The starting design is an 85-residue minibinder against the arthropod protein ZBED8, and the prediction cannot place it on the target with confidence. All structures and binding effects described here come from computation, not measurement.

Target sequence, possibly one domain of the protein: MSKKRKYDESYVKYGFCCMKESDDVEKPQCFLCGKVLANASMKPAKLIEHLKSLHPENASKDLEFFTKKKAQFSKSGTLTKLGFGIPQKPLVEASFRVAYRIAKSKKLHTIGETLIKPCALEMVELVCGLEQRKKLVAIPLSNDVIQSRIVEISCI

Starting binder: HLSKSERKKLAKQLKVLVASMKASKRTASANFKRQIAQAEQLAAENGQDPDIQAIIYALKSGKLDVEDGFDQAIFDAENRIDDLQ

Structure prediction before any mutation:
Amino acid sequence: MSKKRKYDESYVKYGFCCMKESDDVEKPQCFLCGKVLANASMKPAKLIEHLKSLHPENASKDLEFFTKKKAQFSKSGTLTKLGFGIPQKPLVEASFRVAYRIAKSKKLHTIGETLIKPCALEMVELVCGLEQRKKLVAIPLSNDVIQSRIVEISCI
Amino acid sequence: HLSKSERKKLAKQLKVLVASMKASKRTASANFKRQIAQAEQLAAENGQDPDIQAIIYALKSGKLDVEDGFDQAIFDAENRIDDLQ
Repeated sequence: MSKKRKYDESYVKYGFCCMKESDDVEKPQCFLCGKVLANASMKPAKLIEHLKSLHPENASKDLEFFTKKKAQFSKSGTLTKLGFGIPQKPLVEASFRVAYRIAKSKKLHTIGETLIKPCALEMVELVCGLEQRKKLVAIPLSNDVIQSRIVEISCI
Repeated sequence: HLSKSERKKLAKQLKVLVASMKASKRTASANFKRQIAQAEQLAAENGQDPDIQAIIYALKSGKLDVEDGFDQAIFDAENRIDDLQ
């Protein structure tokens, strides 16, 4: 029975709402960028640090601003669940998903080009054949592309 | 169930671990601060280039992510120490 921090509705003024994962542990979620922080960061000092570091233009806004942004965030999430998100071509989607995994694992952006793509091409050629390998060659996994995608995702 | 002596020994080991994690967090935070300062200087020298600004944002976000991970691990370890005492 570990101690867990609880969400306080006053945290809306810092740009955070409550997110529960499947284990009922509450986590603060920034509704300006969607980032979810650990339960240990459920305290004003950590929430203010995130706001000031990543959203400095919003740091001095009032409660009405944050309440409106929270409502917009909730509405946007509902539209995504109904399938109104922007579709991506399969190659670009694959590139972003690989970049996301690299960023989440805290690995260097260079492993996309030096490890992931060569391994994936070898596996696909051996299991599925040369024709399927050719389809994967076009996935954009160069160092510059992965770095750019990590930057775009790192509203994480 | 641990004896009083076993709880005291484990709590002592966890306190050493917490101190180590706090030191690692300080090192990681200092490394991010240096990279951010270098990138901010480069942006100032290049008219606040949007590509450099994006790199600064990624570094700041990464710094907070690493600190968040350390803070969670430290919080959990400190709770275990409290439970043992």

Each trial mutates the binder and is compared with the parent sequence, the best design up to that point.

## Trial 1: D82N

D82N replaces an acid in the binder's second helix with its neutral amide. With no settled binding mode, D82 has no known target partner. The variant ranks worse and is dropped. Its placement is just as uncertain, so contacts cannot explain the decline.

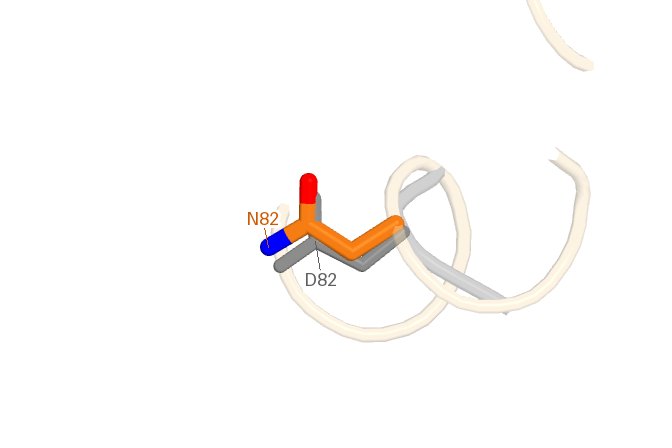
D82N, with no target residue near enough to draw; close-ups show the old side chain in gray, the new one in orange and target residues in blue. These views use one predicted model apiece and draw its polar contacts as dashes; some don't hold up in repeat predictions, and the text doesn't count them.

## Trial 2: A54W and L64E

Two second-helix residues without assignable contacts change: A54W adds a large aromatic ring, and L64E turns a hydrophobic side chain into an acid. The pair ranks far better and becomes the parent sequence.

The binder now docks confidently. W54 rests against target R97, while E64 lies against target K35, L37 and H50, forming a salt bridge with K35 and a hydrogen bond with H50. Glutamate plausibly suits this site because it offers both a short nonpolar stem and a charged tip, though this trial cannot divide the credit.

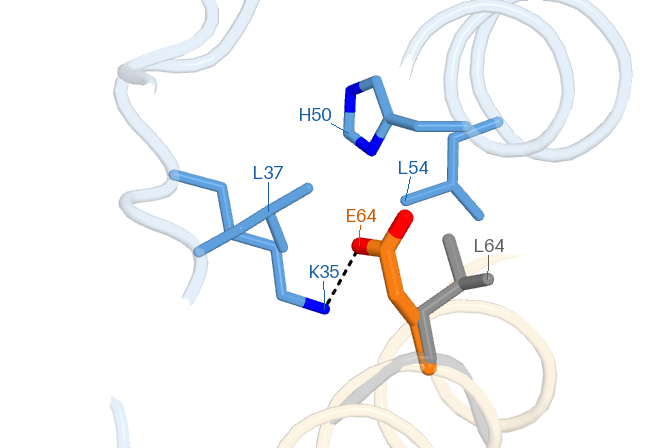
L64E with target K35, L37, H50 and L54.

## Trial 3: Y57H and E64F

Y57H shrinks the ring that leans on target L54, and E64F puts a nonpolar ring in place of the acid paired with target K35 and H50. This variant ranks far worse. It loses its defined position on the target, possibly because phenylalanine can make neither polar bond, although Y57H may contribute.

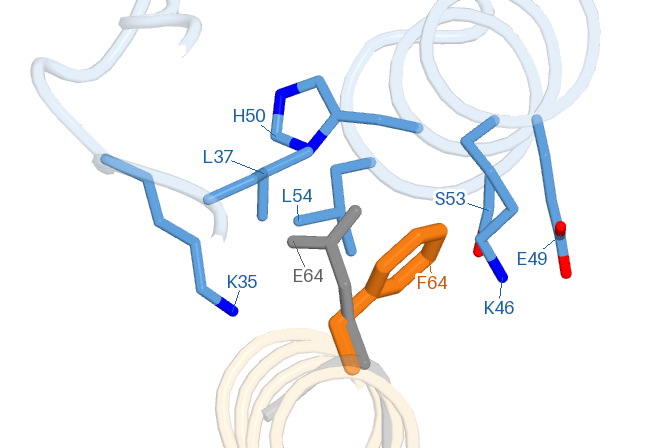
E64F with target K35, L37, H50 and neighboring residues.

## Trial 4: D68Y and F70I

Binder D68 touches target L37 and A38 and hydrogen bonds to S41 and the A38 backbone, whereas F70 has no consistent target partner. With D68Y and F70I, the design ranks far worse, and its docking becomes unreliable. Tyrosine is probably too long to reproduce aspartate's close hydrogen bonds, and F70I could separately disturb the binder's own packing.

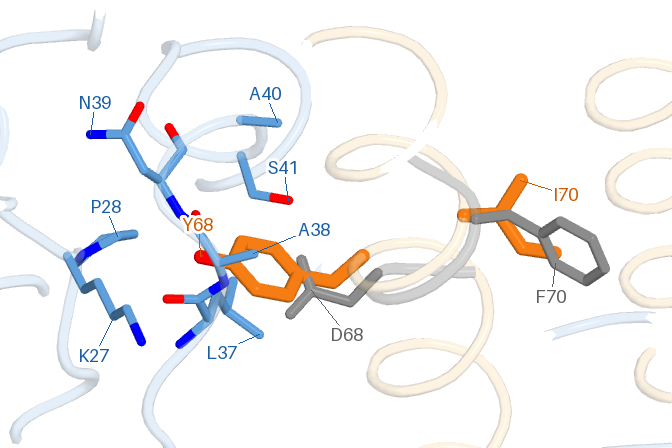
D68Y and F70I with target residues including L37, A38, N39, A40 and S41.

## Trial 5: W54A and E64F

W54A removes the ring that meets target R97, while E64F again replaces the acid engaging target K35, L37 and H50. The result ranks far worse, with no trustworthy placement. Both E64F variants thus fare alike, which casts suspicion on the loss of glutamate without isolating it.

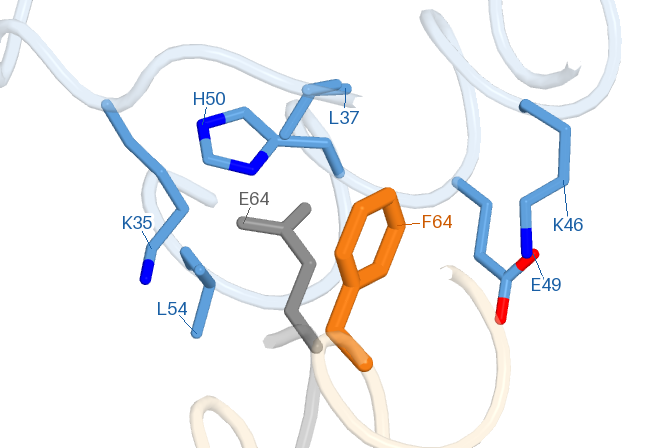
E64F with target residues including K35, L37 and H50.

## Trial 6: Y57S and F70A

Y57S and F70A each trade an aromatic ring for a small side chain. Only Y57 has a steady target contact, with L54. Together they rank far worse, and the predicted binding mode dissolves. Serine likely leaves target L54 uncovered, while alanine may leave a gap within the binder.

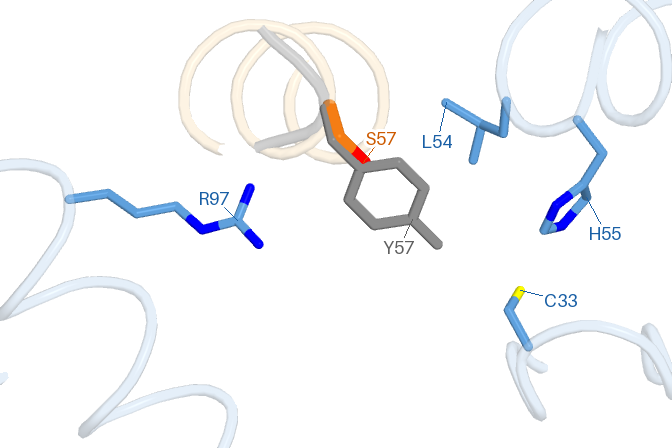
Y57S with target C33, L54, H55 and R97.

## Trial 7: D51A

D51A removes a second-helix acid that only grazes target I156. The mutation ranks better and joins the parent sequence. A51 makes no lasting target contact, and the binder shifts position. Alanine's preference for helices might help, but no new bond at this position accounts for the gain.

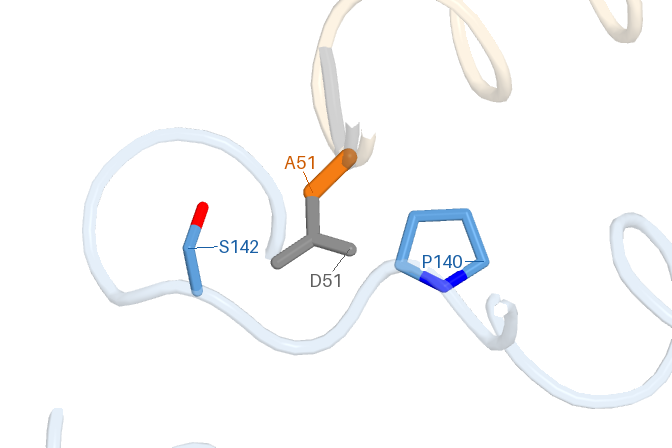
D51A with target P140 and S142.

## Trial 8: D71W and Q72M

Binder D71 forms a salt bridge with target K46. Its neighbor Q72 sits against target A38 and A40 and hydrogen bonds to the backbone of N39 and A40. Introducing D71W and Q72M gives a design that ranks far worse and cannot be placed reliably. Methionine cannot replace those hydrogen bonds, and tryptophan may crowd the site.

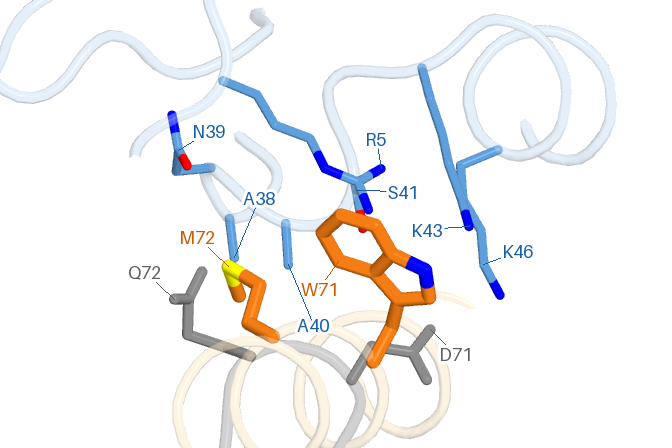
D71W and Q72M with target residues including A38, N39, A40 and K46.

## Trial 9: K60M and E67I

K60M replaces a lysine that brushes target S53 and L54, and E67I removes an acid lying near the like-charged target E49. The combination ranks worse. In a shifted arrangement, M60 settles against target L54 and I67 just reaches target K46. Added nonpolar contact and less repulsion look favorable, so the contacts leave this outcome unexplained.

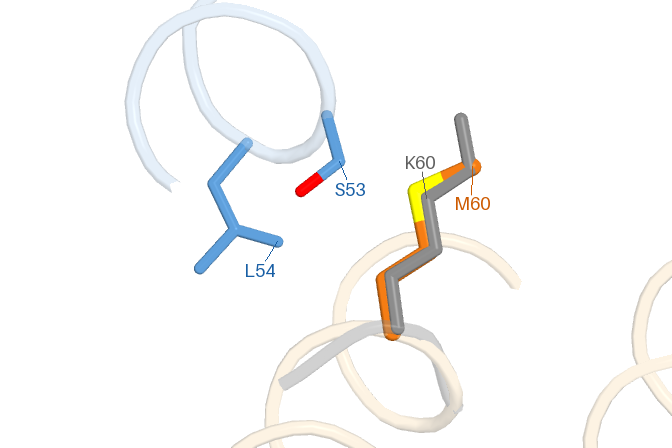
K60M with target S53 and L54.

## Trial 10: D65S and F75Y

D65S removes another acid paired with target K35. F75Y adds a hydroxyl to the ring nestled against target K3, R5 and A40. Against the parent sequence, this ranks far worse, and confidence in the docking is lost. The missing salt bridge, a poorly accommodated hydroxyl or both could be responsible.

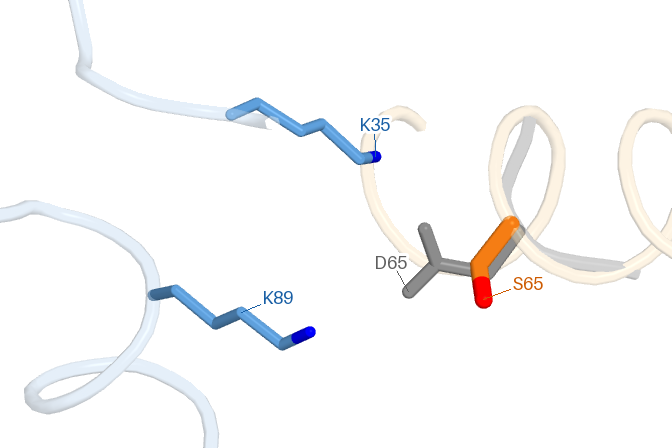
D65S with target K35 and K89.

## Trial 11: E64Q

E64Q keeps the shape of the side chain contacting target K35, L37 and H50 but removes its charge. On its own, it ranks far worse, leaving the binder without a definite placement. Glutamine can still form hydrogen bonds but cannot form the K35 salt bridge, so negative charge appears to be essential here.

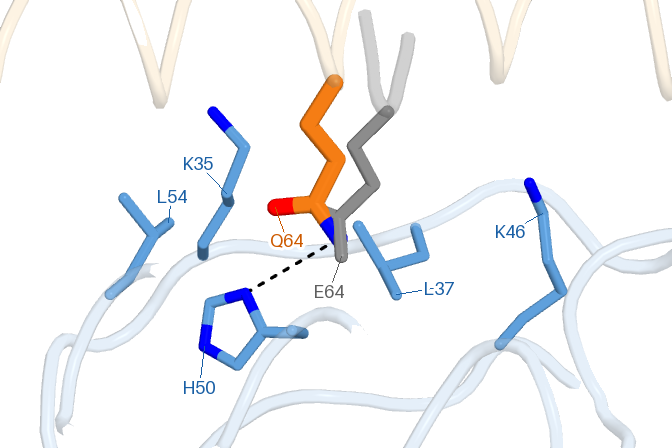
E64Q with target K35, L37, K46, H50 and L54.

## Trial 12: E64R and N79Q

E64R reverses the charge facing target K35 and H50. N79Q lengthens an amide that touches target K3 and hydrogen bonds to its backbone. The double mutant ranks far worse and has no dependable binding mode. Arginine would be expected to repel K35, consistent with the other replacements of E64, and any effect of N79Q is masked.

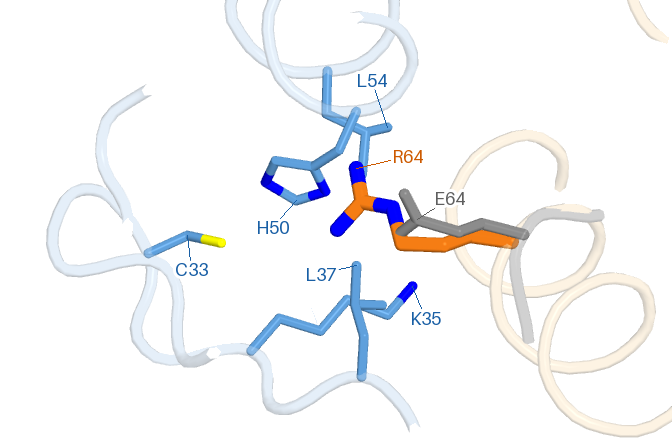
E64R with target C33, K35, L37, H50 and L54.

## Trial 13: Q72E

Q72E puts a charge on the side chain that contacts target A38 and A40 and bonds to the N39 and A40 backbone. It ranks about the same, so the parent sequence stays.

E72 keeps the A38 contact and the hydrogen bond to A40 but gives up the bond to N39 and the packing against A40. As the binder moves, its S61 reaches target L54 and its D83 reaches target M1. These gains may offset the losses.

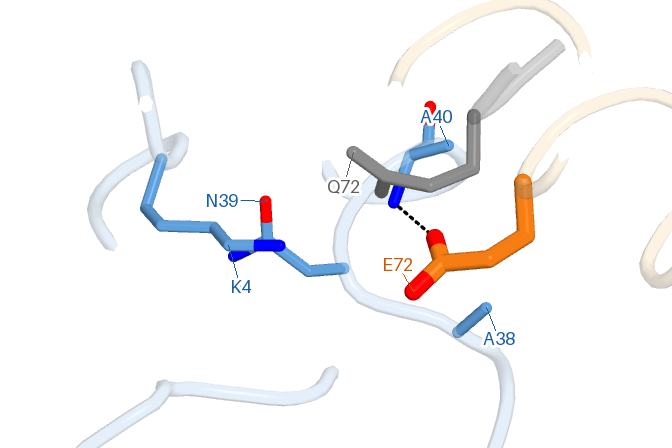
Q72E with target K4, A38, N39 and A40.

## Trial 14: S61T and Q72A

S61T adds a methyl group to a serine that hydrogen bonds to target K35, both directly and through backbone. Q72A truncates the glutamine reaching target A38, N39 and A40. The pair ranks far worse, and the complex becomes uncertain. Alanine has no side-chain group to bond to the target loop region, and threonine's branch may hinder the approach to K35.

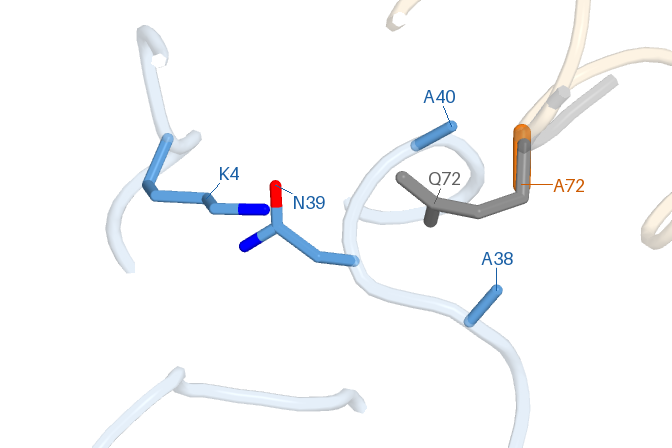
Q72A with target K4, A38, N39 and A40.

## Trial 15: Y57R and Q72D

Y57R replaces the ring on target L54 with a flexible positive side chain, and Q72D places a shorter acid at target A38, N39 and A40. This design ranks far worse.

It still docks, though in an altered position. R57 hydrogen bonds to the L54 backbone instead of packing against that residue. D72 retains the A38 and A40 contacts and the bond to A40, but not to N39. Since Q72E loses the same bond without penalty, the missing ring or aspartate's shorter reach is the likelier cause.

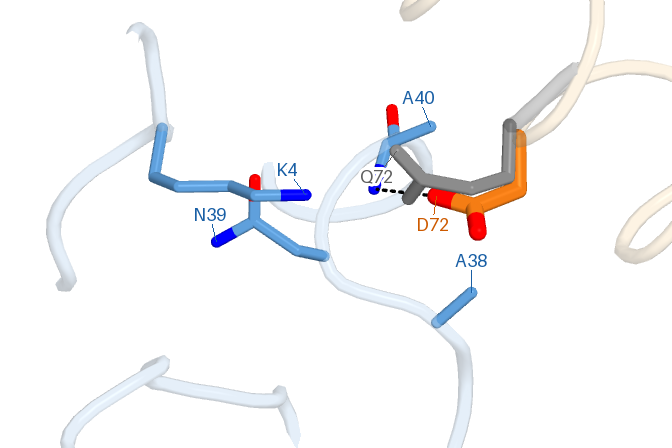
Q72D with target K4, A38, N39 and A40.

## Trial 16: D71L

D71L substitutes a nonpolar residue for the acid paired with target K46. The variant ranks level with the parent sequence and is not kept. L71 lies against K46, and the binder repositions so that its E67 takes over the salt bridge and its K25 no longer sits near that positive charge. This compensation probably makes D71 replaceable.

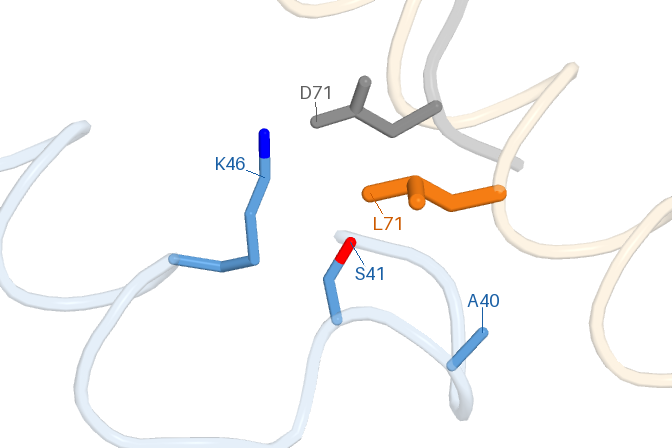
D71L with target A40, S41 and K46.

## Trial 17: A39K and A58S

A39K in the first helix and A58S in the second make two alanines polar, and neither alanine has a regular target contact. The pair ranks better and is carried forward. Neither new side chain holds a steady contact either, but the binder shifts and its S61 now meets target L54. The benefit is probably indirect and cannot be assigned to one mutation.

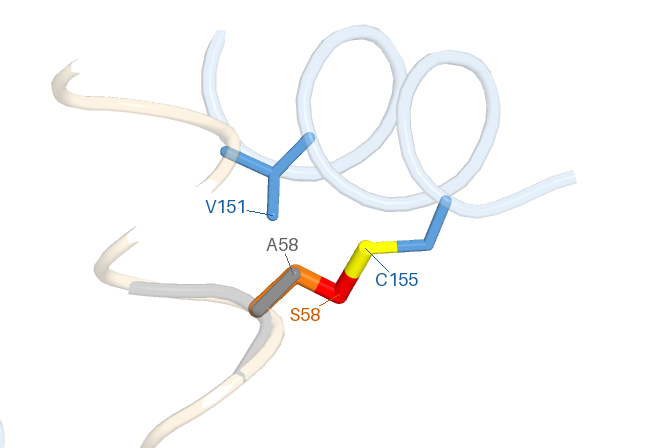
A58S with target V151 and C155.

## The final design

The best design carries A39K, D51A, A54W, A58S and L64E. It ranks far better than the start and has a confidently predicted interface.

Final binder: HLSKSERKKLAKQLKVLVASMKASKRTASANFKRQIAQKEQLAAENGQDPAIQWIIYSLKSGKEDVEDGFDQAIFDAENRIDDLQ

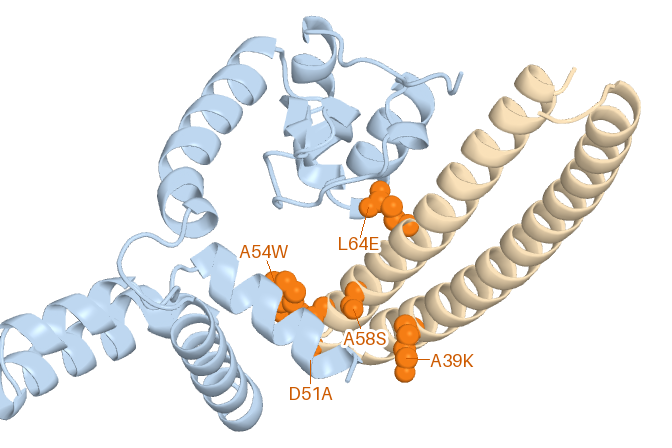
The final complex, with the target in pale blue, the binder in pale orange and side chains that differ from the start as orange spheres.

## What the target wants

The predictions favor a helix that presents acidic and polar side chains to the target surface around K35, the A38 to S41 stretch and H50. The clearest requirement is glutamate at binder position 64, where even glutamine is poorly tolerated. S61 and D65 also engage target K35, while D68 and Q72 hydrogen bond along A38 to S41. At the flanks, Y57 covers target L54, F75 meets K3, R5 and A40, and N79 bonds to the K3 backbone.

Apart from E64, support for these residues comes from their modelled contacts and from paired mutations, so their individual importance is less certain. Position 72 accepts glutamate and position 71 accepts leucine, neither with a gain. W54 holds no steady target contact in the final model, and the later improvements arise at positions without one.

The predictions argue against neutralizing or reversing the charge at 64. More tentatively, they disfavor bulky aromatics at 68 and 71, losing the tyrosine at 57, and nonpolar side chains at 72.